The starting design was an 84-residue helical minibinder, set against acylphosphatase from Planctomycetaceae mainly through its third and fourth helices.

Target sequence: MSSDPANSDTGAKRVIFHGRVQGVGFRATTQSIASRFAVTGYVRNQADGTVELIAAGSCSEIDRFLSSIRDRFSANLTNVEEGNVTPAESFEQFEIRR

Starting binder: DPEVEADLAVIREAARALERGEMSEREFVRTYMRTRRRIRRRARRAGGNGERLLEIDDAAEDAFDRVDAEFLDRLPDIFRELAQ

Predicted complex (target, then binder):
Amino acid sequence: MSSDPANSDTGAKRVIFHGRVQGVGFRATTQSIASRFAVTGYVRNQADGTVELIAAGSCSEIDRFLSSIRDRFSANLTNVEEGNVTPAESFEQFEIRR
Amino acid sequence: DPEVEADLAVIREAARALERGEMSEREFVRTYMRTRRRIRRRARRAGGNGERLLEIDDAAEDAFDRVDAEFLDRLPDIFRELAQ
């Protein structure tokens, strides 16, 4: 369990959401949730039926953001894959991508 | 594709009606689900694959960009209730 004041390292995570995640307002809800946290990045649908998310910010903000998404969609999700990444671009906001 | 565009217009108009208070949240989600099912069924009968279905869903989900945050908070529950 990490503590926000002690672990304010910045970074990024790539997350793949599996389940009933397309066609249920997942991207719009996620963007709305993101506005409550100091995170940037994007969320987009993938052709295989999953949703890809990149979140950049402090580790604690990213974890809180992802926890909020998991809570909101708990009945929809069957699996969530997370991994640390170094994205090739910087982000100025959290956006929906196509 | 005029049939896809017509159905997307149905979804866009429902979002406007919701915004104006002329349609409830549940009515909007029901309309969205029925229209999306219709588009996807038609696309599958025409031989459409996952990429085509993704394009349709991307365009349809634009309707959620304009709804308020309070509705978005309730949205997963409404979808779950109506899917039963």

Every structure and binding outcome here came from prediction, and none was measured.

On binder helix 3, L54 rested against target N45, Q46 and A47. Binder D58 and E61 formed salt bridges with target R27, and binder D62 with target R98. E61 also hydrogen-bonded to the backbone of G23 in the target's Q22–G25 loop, which binder R36, F64 and F79 flanked. On helix 4, L72 lay against target A28, D73 paired with target R36 and R72, and P76 met target R72 and F73.

E61S with L72M on the target: probable impairment. Binder S61 lost the hydrogen bond to target G23 and the salt bridge to R27, while M72 spread from target A28 onto T29 and S32. The missing carboxylate was a plausible cost, though the replacements were not separated. The starting design remained the parent.

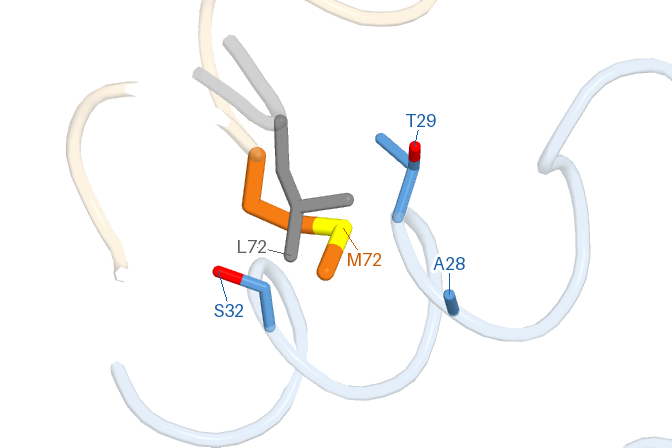
Binder L72M is shown with the old side chain gray, the new one orange, and target A28, T29 and S32 blue. Dashes in these pictures mark polar contacts in a single prediction; the text counts only contacts that most of the models share.

With E19R, D73E and F79M, engagement with the target likely intensified. Binder position 19 had no lasting target contact either way. E73 kept the salt bridge to target R36 but now only leaned on R72, and M79 kept target V24 while leaving G23. These contacts did not explain the gain. The triple mutant became the parent.

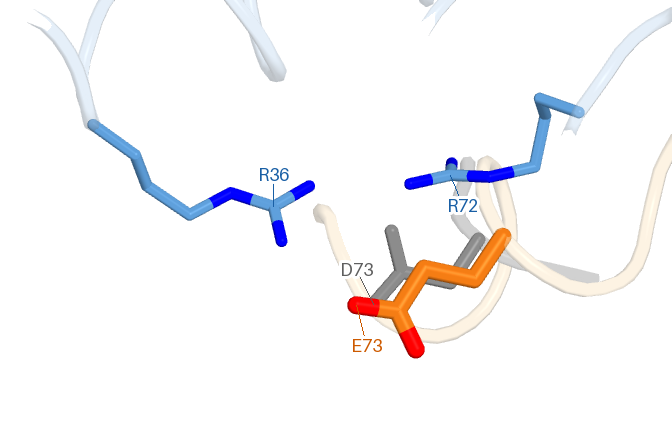
Binder D73E is shown with target R36 and R72.

The predicted outcome of F64Y was a large loss of binding. The ring still lay on target G25, but binder Y32 lost the hydrogen bond it made in the parent to the target G23 backbone. The added hydroxyl may have been hard to accommodate so close to the loop, disturbing the neighbouring fit. F64 stayed.

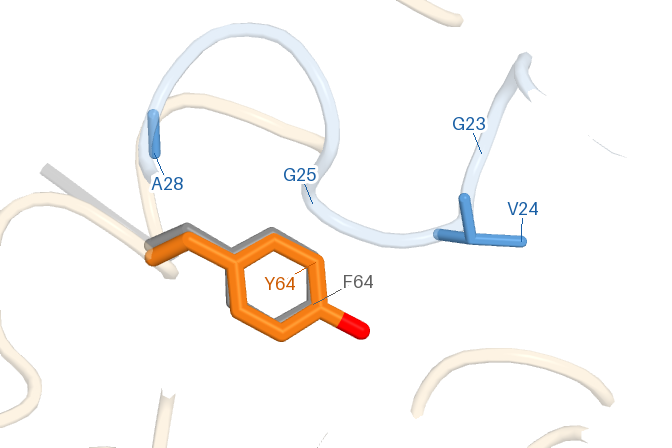
Binder F64Y is shown with target G23, V24, G25 and A28.

L72E on the target: probable severe impairment. Binder L72 had covered target A28, whereas the mutant could not be placed reliably. An alanine methyl offers a carboxylate nothing in exchange for lost water, which may account for the result. The parent was kept.

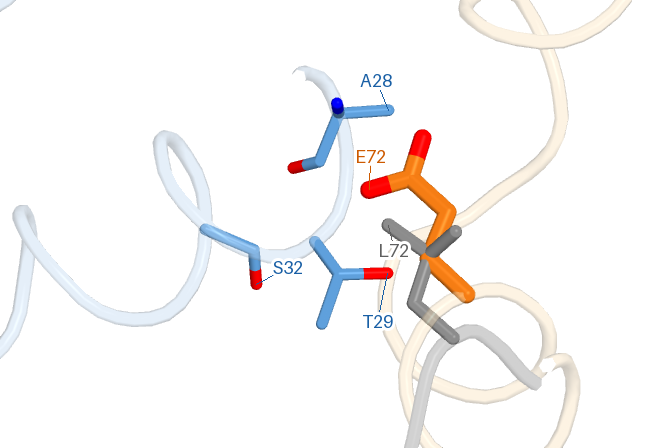
Binder L72E is shown with target A28, T29 and S32.

The E61N mutant's engagement likely faded sharply. Binder E61 had bonded to the target G23 backbone and paired with R27, but N61 only grazed G23, G25 and R27. This lone replacement suggested that a neutral amide was a poor substitute for an acid beside backbone NH groups and an arginine. It was discarded.

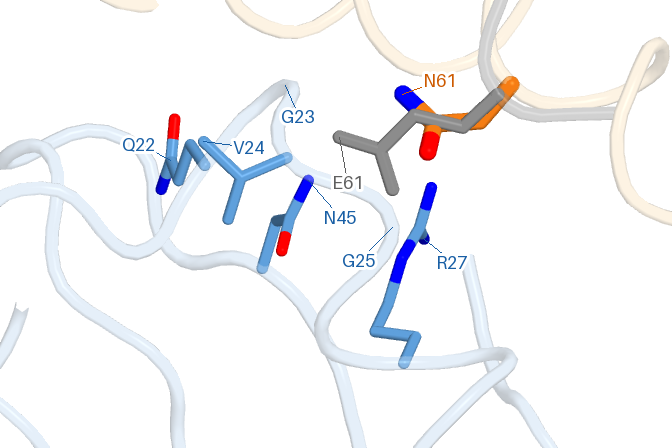
Binder E61N is shown with the target Q22–G25 loop, R27 and N45.

The computed outcome of V10R was no real change in binding. On binder helix 1, neither valine nor arginine held a contact with the target, consistent with a position outside the interface. The parent retained V10.

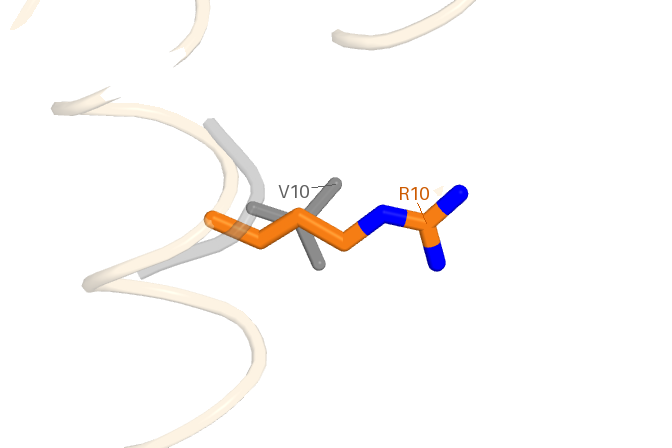
Binder V10R is shown with no target residue near enough to draw.

D57F with P76M on the target: probable severe impairment. On binder helix 3, D57 had only brushed target Q22, G23 and R27, and F57 now pressed on G23. Position 76 traded target R72 and F73 for V24 and G25. Binder R36 gained a hydrogen bond to the target G23 backbone, and binder E73 a salt bridge to target R72. The bulkier side chains may have shifted the binder into a poorer seat despite these additions. Neither was kept.

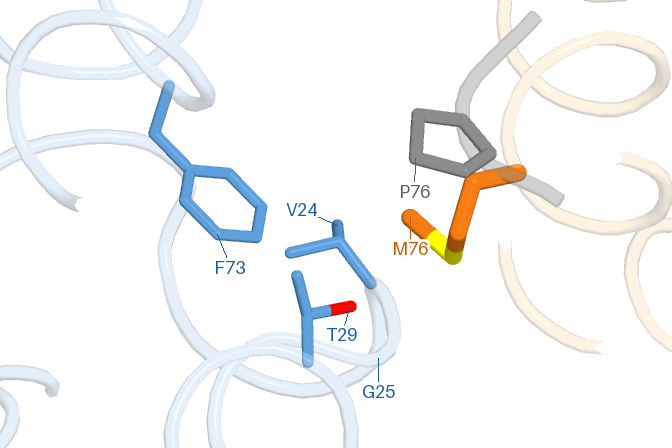
Binder P76M is shown with target V24, G25, T29 and F73, the old binder overlaid on the new pose.

With L54Q and L72M, engagement likely faded. Binder Q54 still met target N45, Q46 and A47, and M72 still met A28, while binder E73 exchanged packing against target R72 for a backbone hydrogen bond. Such similar contacts left the loss unexplained. L72M had now appeared in two poorer mutants, though never alone. The parent stood.

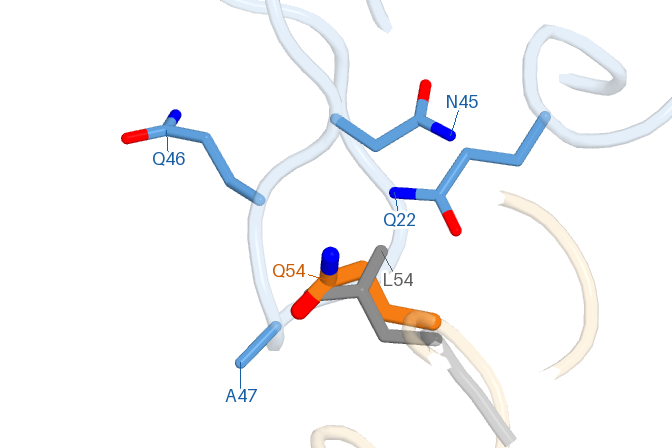
Binder L54Q is shown with target Q22, N45, Q46 and A47.

The predicted outcome of E61P, D62E and R80E was a large loss of binding. In the parent, E61 had held target G23 and R27, D62 had paired with target R98, and R80 on helix 4 had touched target A75. No dependable arrangement emerged for the mutant. Proline removed an acid and could have distorted helix 3, but the other replacements may have contributed. All were dropped.

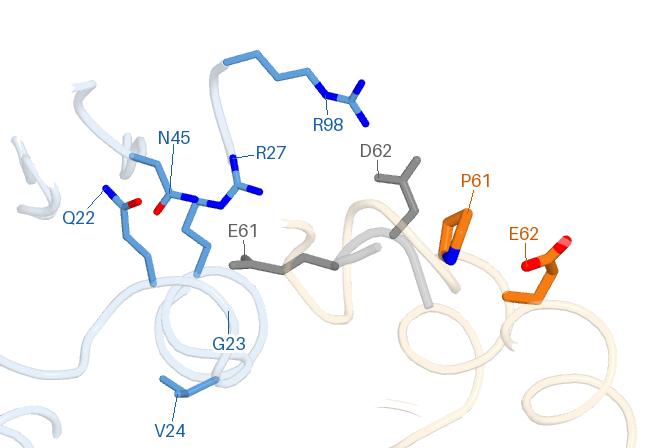
Binder E61P and D62E are overlaid on the earlier design's pose, with target Q22, G23, V24, R27, N45 and R98.

D58L, E61D and L72T on the target: probable severe impairment. The parent's D58 and E61 had both paired with target R27, and its L72 had covered target A28. The mutant's placement was too uncertain to read. It lost one acid, shortened another and put a small polar residue at a hydrophobic contact, so no single cause could be assigned. The parent was unchanged.

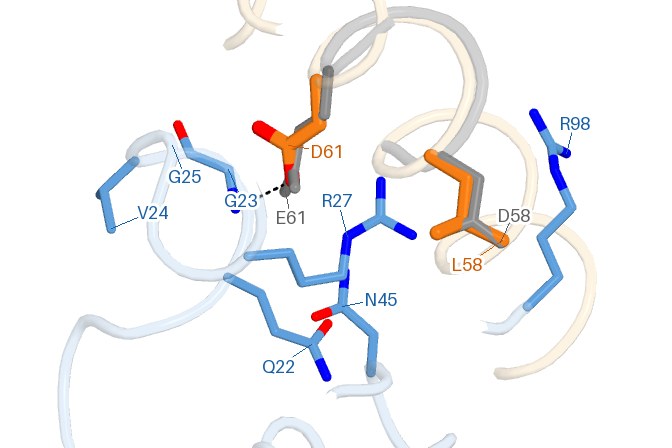
Binder E61D and D58L are shown with the target Q22–G25 loop, R27, N45 and R98.

The D57N mutant's engagement likely intensified. Where binder D57 had hardly reached the target, N57 hydrogen-bonded to target Q22, and binder E61 gained a hydrogen bond to target N45. Asparagine is about the size of aspartate but can donate hydrogen bonds. Removing a charge beside binder D58 and E61 may also have eased repulsion. This mutant became the parent.

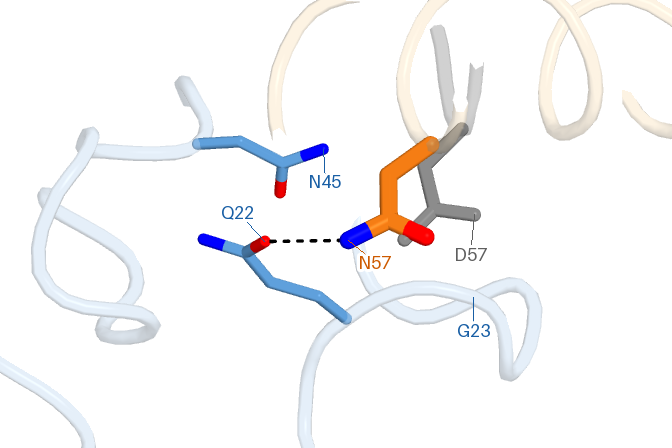
Binder D57N is shown with target Q22, G23 and N45.

The modelled outcome of L54S was essentially unchanged binding. Leucine's packing against target N45, Q46 and A47 gave way to serine hydrogen bonds with target Q22 and the Q46 backbone, and binder N57 settled against Q22. The polar contacts seemed to offset the lost packing. L54 stayed.

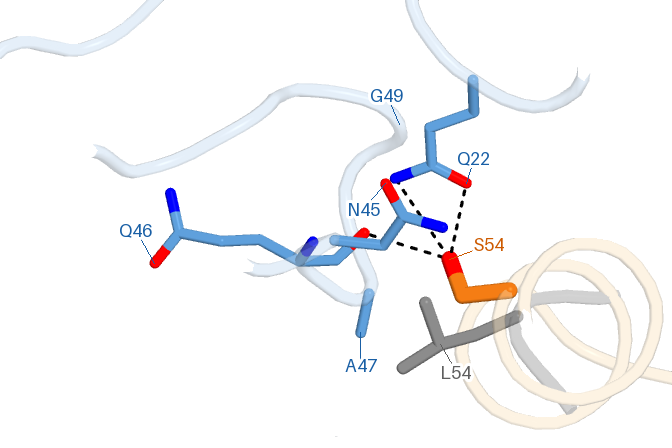
Binder L54S is shown with target Q22, N45, Q46, A47 and G49.

N57L with E61T on the target: probable severe impairment. The mutant had no trustworthy docked position. It lacked both the amide that had bonded to target Q22 and the carboxylate that had linked target G23, R27 and N45, and either absence could have mattered. It was set aside.

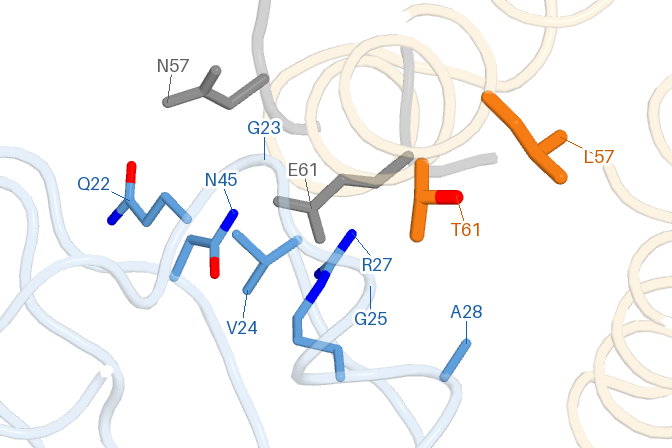
Binder E61T and N57L are shown with the target Q22–G25 loop, R27, A28 and N45.

With N57S, D58E and L72Y, engagement likely faded sharply. Binder S57 lost the bond to target Q22, and E58 paired with target R27 and R98 but gave up N45. Y72 stayed on target A28 and added a backbone hydrogen bond with T29. Binder E73 gained hydrogen bonds with target S32 and R72 while losing its packing on the latter. Binder E61 lost its bond to target N45, and F64 came off target G25. New contacts along helix 4 apparently could not repay the losses around the loops. The parent was kept.

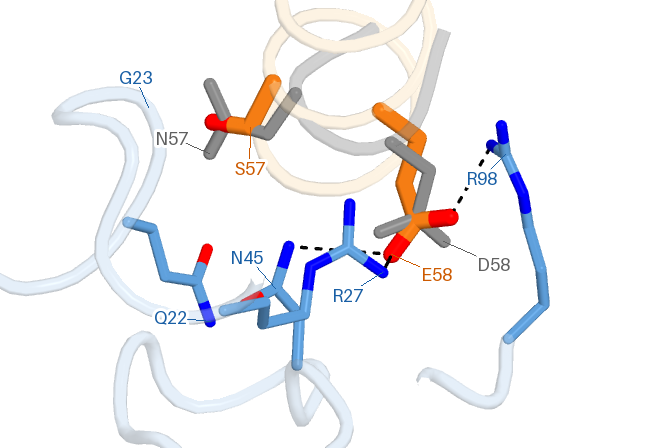
Binder D58E and N57S are shown with target Q22, G23, R27, N45 and R98.

The predicted outcome of binder R36Y with E61D was a gain in binding. On helix 2, Y36 kept the contact with target G23 and added a hydrogen bond to the Q22 backbone. D61 gave up the salt bridge to target R27 but bonded to the backbone of G23, V24 and G25, still holding N45. Binder D62 picked up R27, while N57 and F64 closed on target Q22 and V24, respectively. The shorter acid seemed to nest against the loop's NH groups, much as phosphate does in such loops. E61D had earlier accompanied a large predicted loss, when D58 and L72 were also replaced, so context probably mattered, and its share here could not be separated from that of R36Y. Both entered the parent.

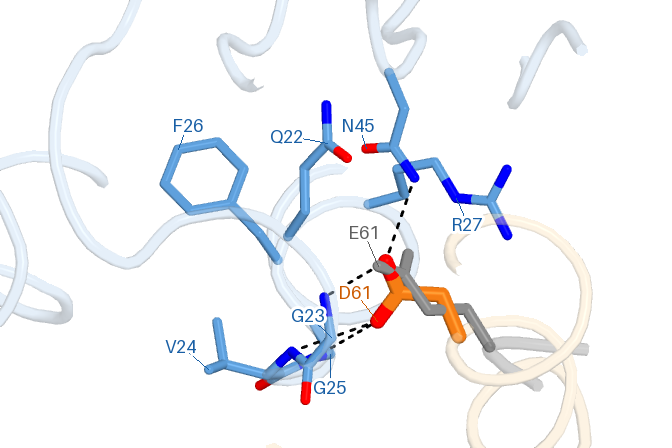
Binder E61D is shown with target Q22 through R27 and N45.

F64L with D65S on the target: probable severe impairment. Binder L64 still touched target V24 and G25, but its helix 3 neighbour S65 lost the salt bridge that D65 had made to target R98 and only skimmed A28. Losing the broad aromatic face, the charge pair or both could explain this. Neither replacement was carried forward.

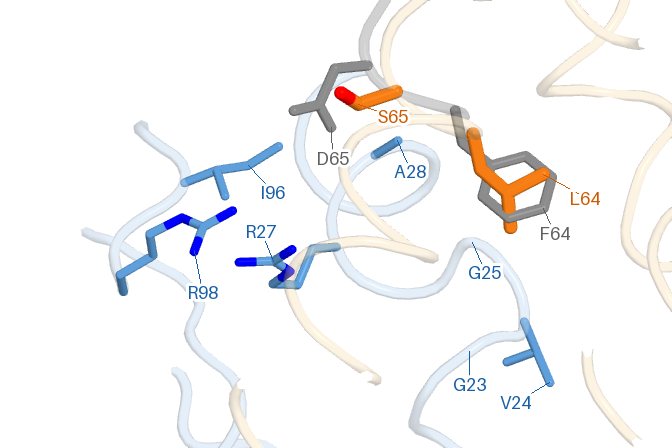
Binder F64L and D65S are shown with target G23, V24, G25, R27, A28, I96 and R98.

With G50P and F71L, engagement likely intensified. Binder position 50 remained at the fringe of target A47, and position 71 on helix 4 had no stable target contact before or after, although binder L72 now reached target T29. Proline may have stiffened the start of helix 3, or L71 may have adjusted helix 4, but direct contacts did not explain the gain. Both were kept.

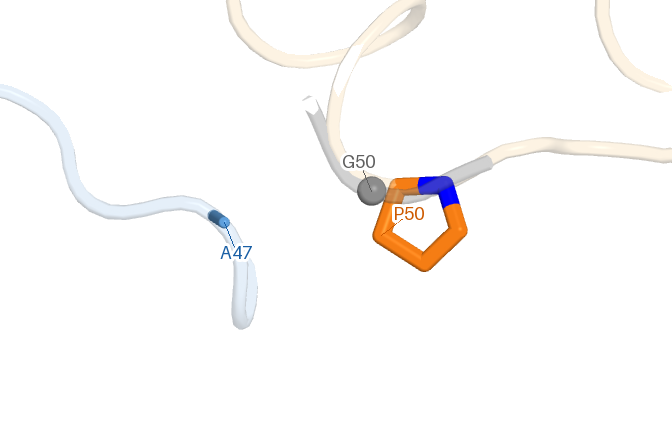
Binder G50P is shown with target A47.

This last mutant was the best overall, predicted to bind far better than the starting design. It carried E19R, R36Y, G50P, D57N, E61D, F71L, D73E and F79M.

Final binder: DPEVEADLAVIREAARALRRGEMSEREFVRTYMRTYRRIRRRARRAGGNPERLLEINDAADDAFDRVDAELLERLPDIMRELAQ

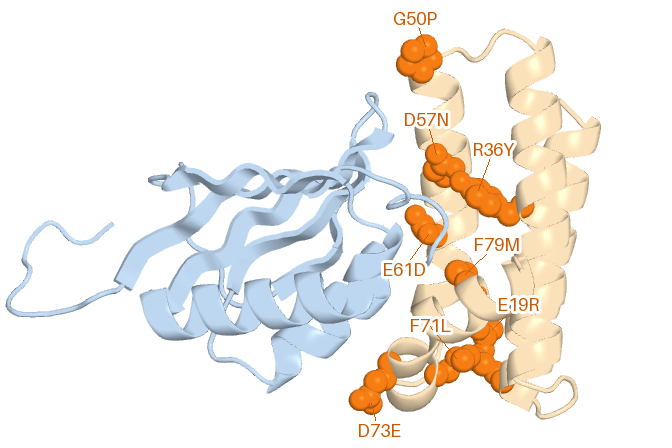
The final complex is shown with the target pale blue, the binder pale orange and side chains that differ from the start as orange spheres.

The predictions favored a binder built around the target's Q22–G25 loop. At its centre was an acid at binder position 61, finally an aspartate bonded to the loop backbone and target N45. A neutral amide at binder 57 suited target Q22, while binder D58, D62 and D65 answered target R27 and R98. Binder Y32, Y36, F64 and M79 enclosed the loop with aromatic and nonpolar surface, L72 covered target A28 and T29, and P76 lay against target R72 and F73. Binder position 54 accepted either leucine or serine.

The clearest things to avoid, each predicted to be costly alone, were asparagine at binder 61, tyrosine at 64 and glutamate at 72. Every mutant that removed the acid at 61 or replaced D58, D62, D65, L72 or P76 was also disfavored, though mostly in combinations that left individual blame uncertain.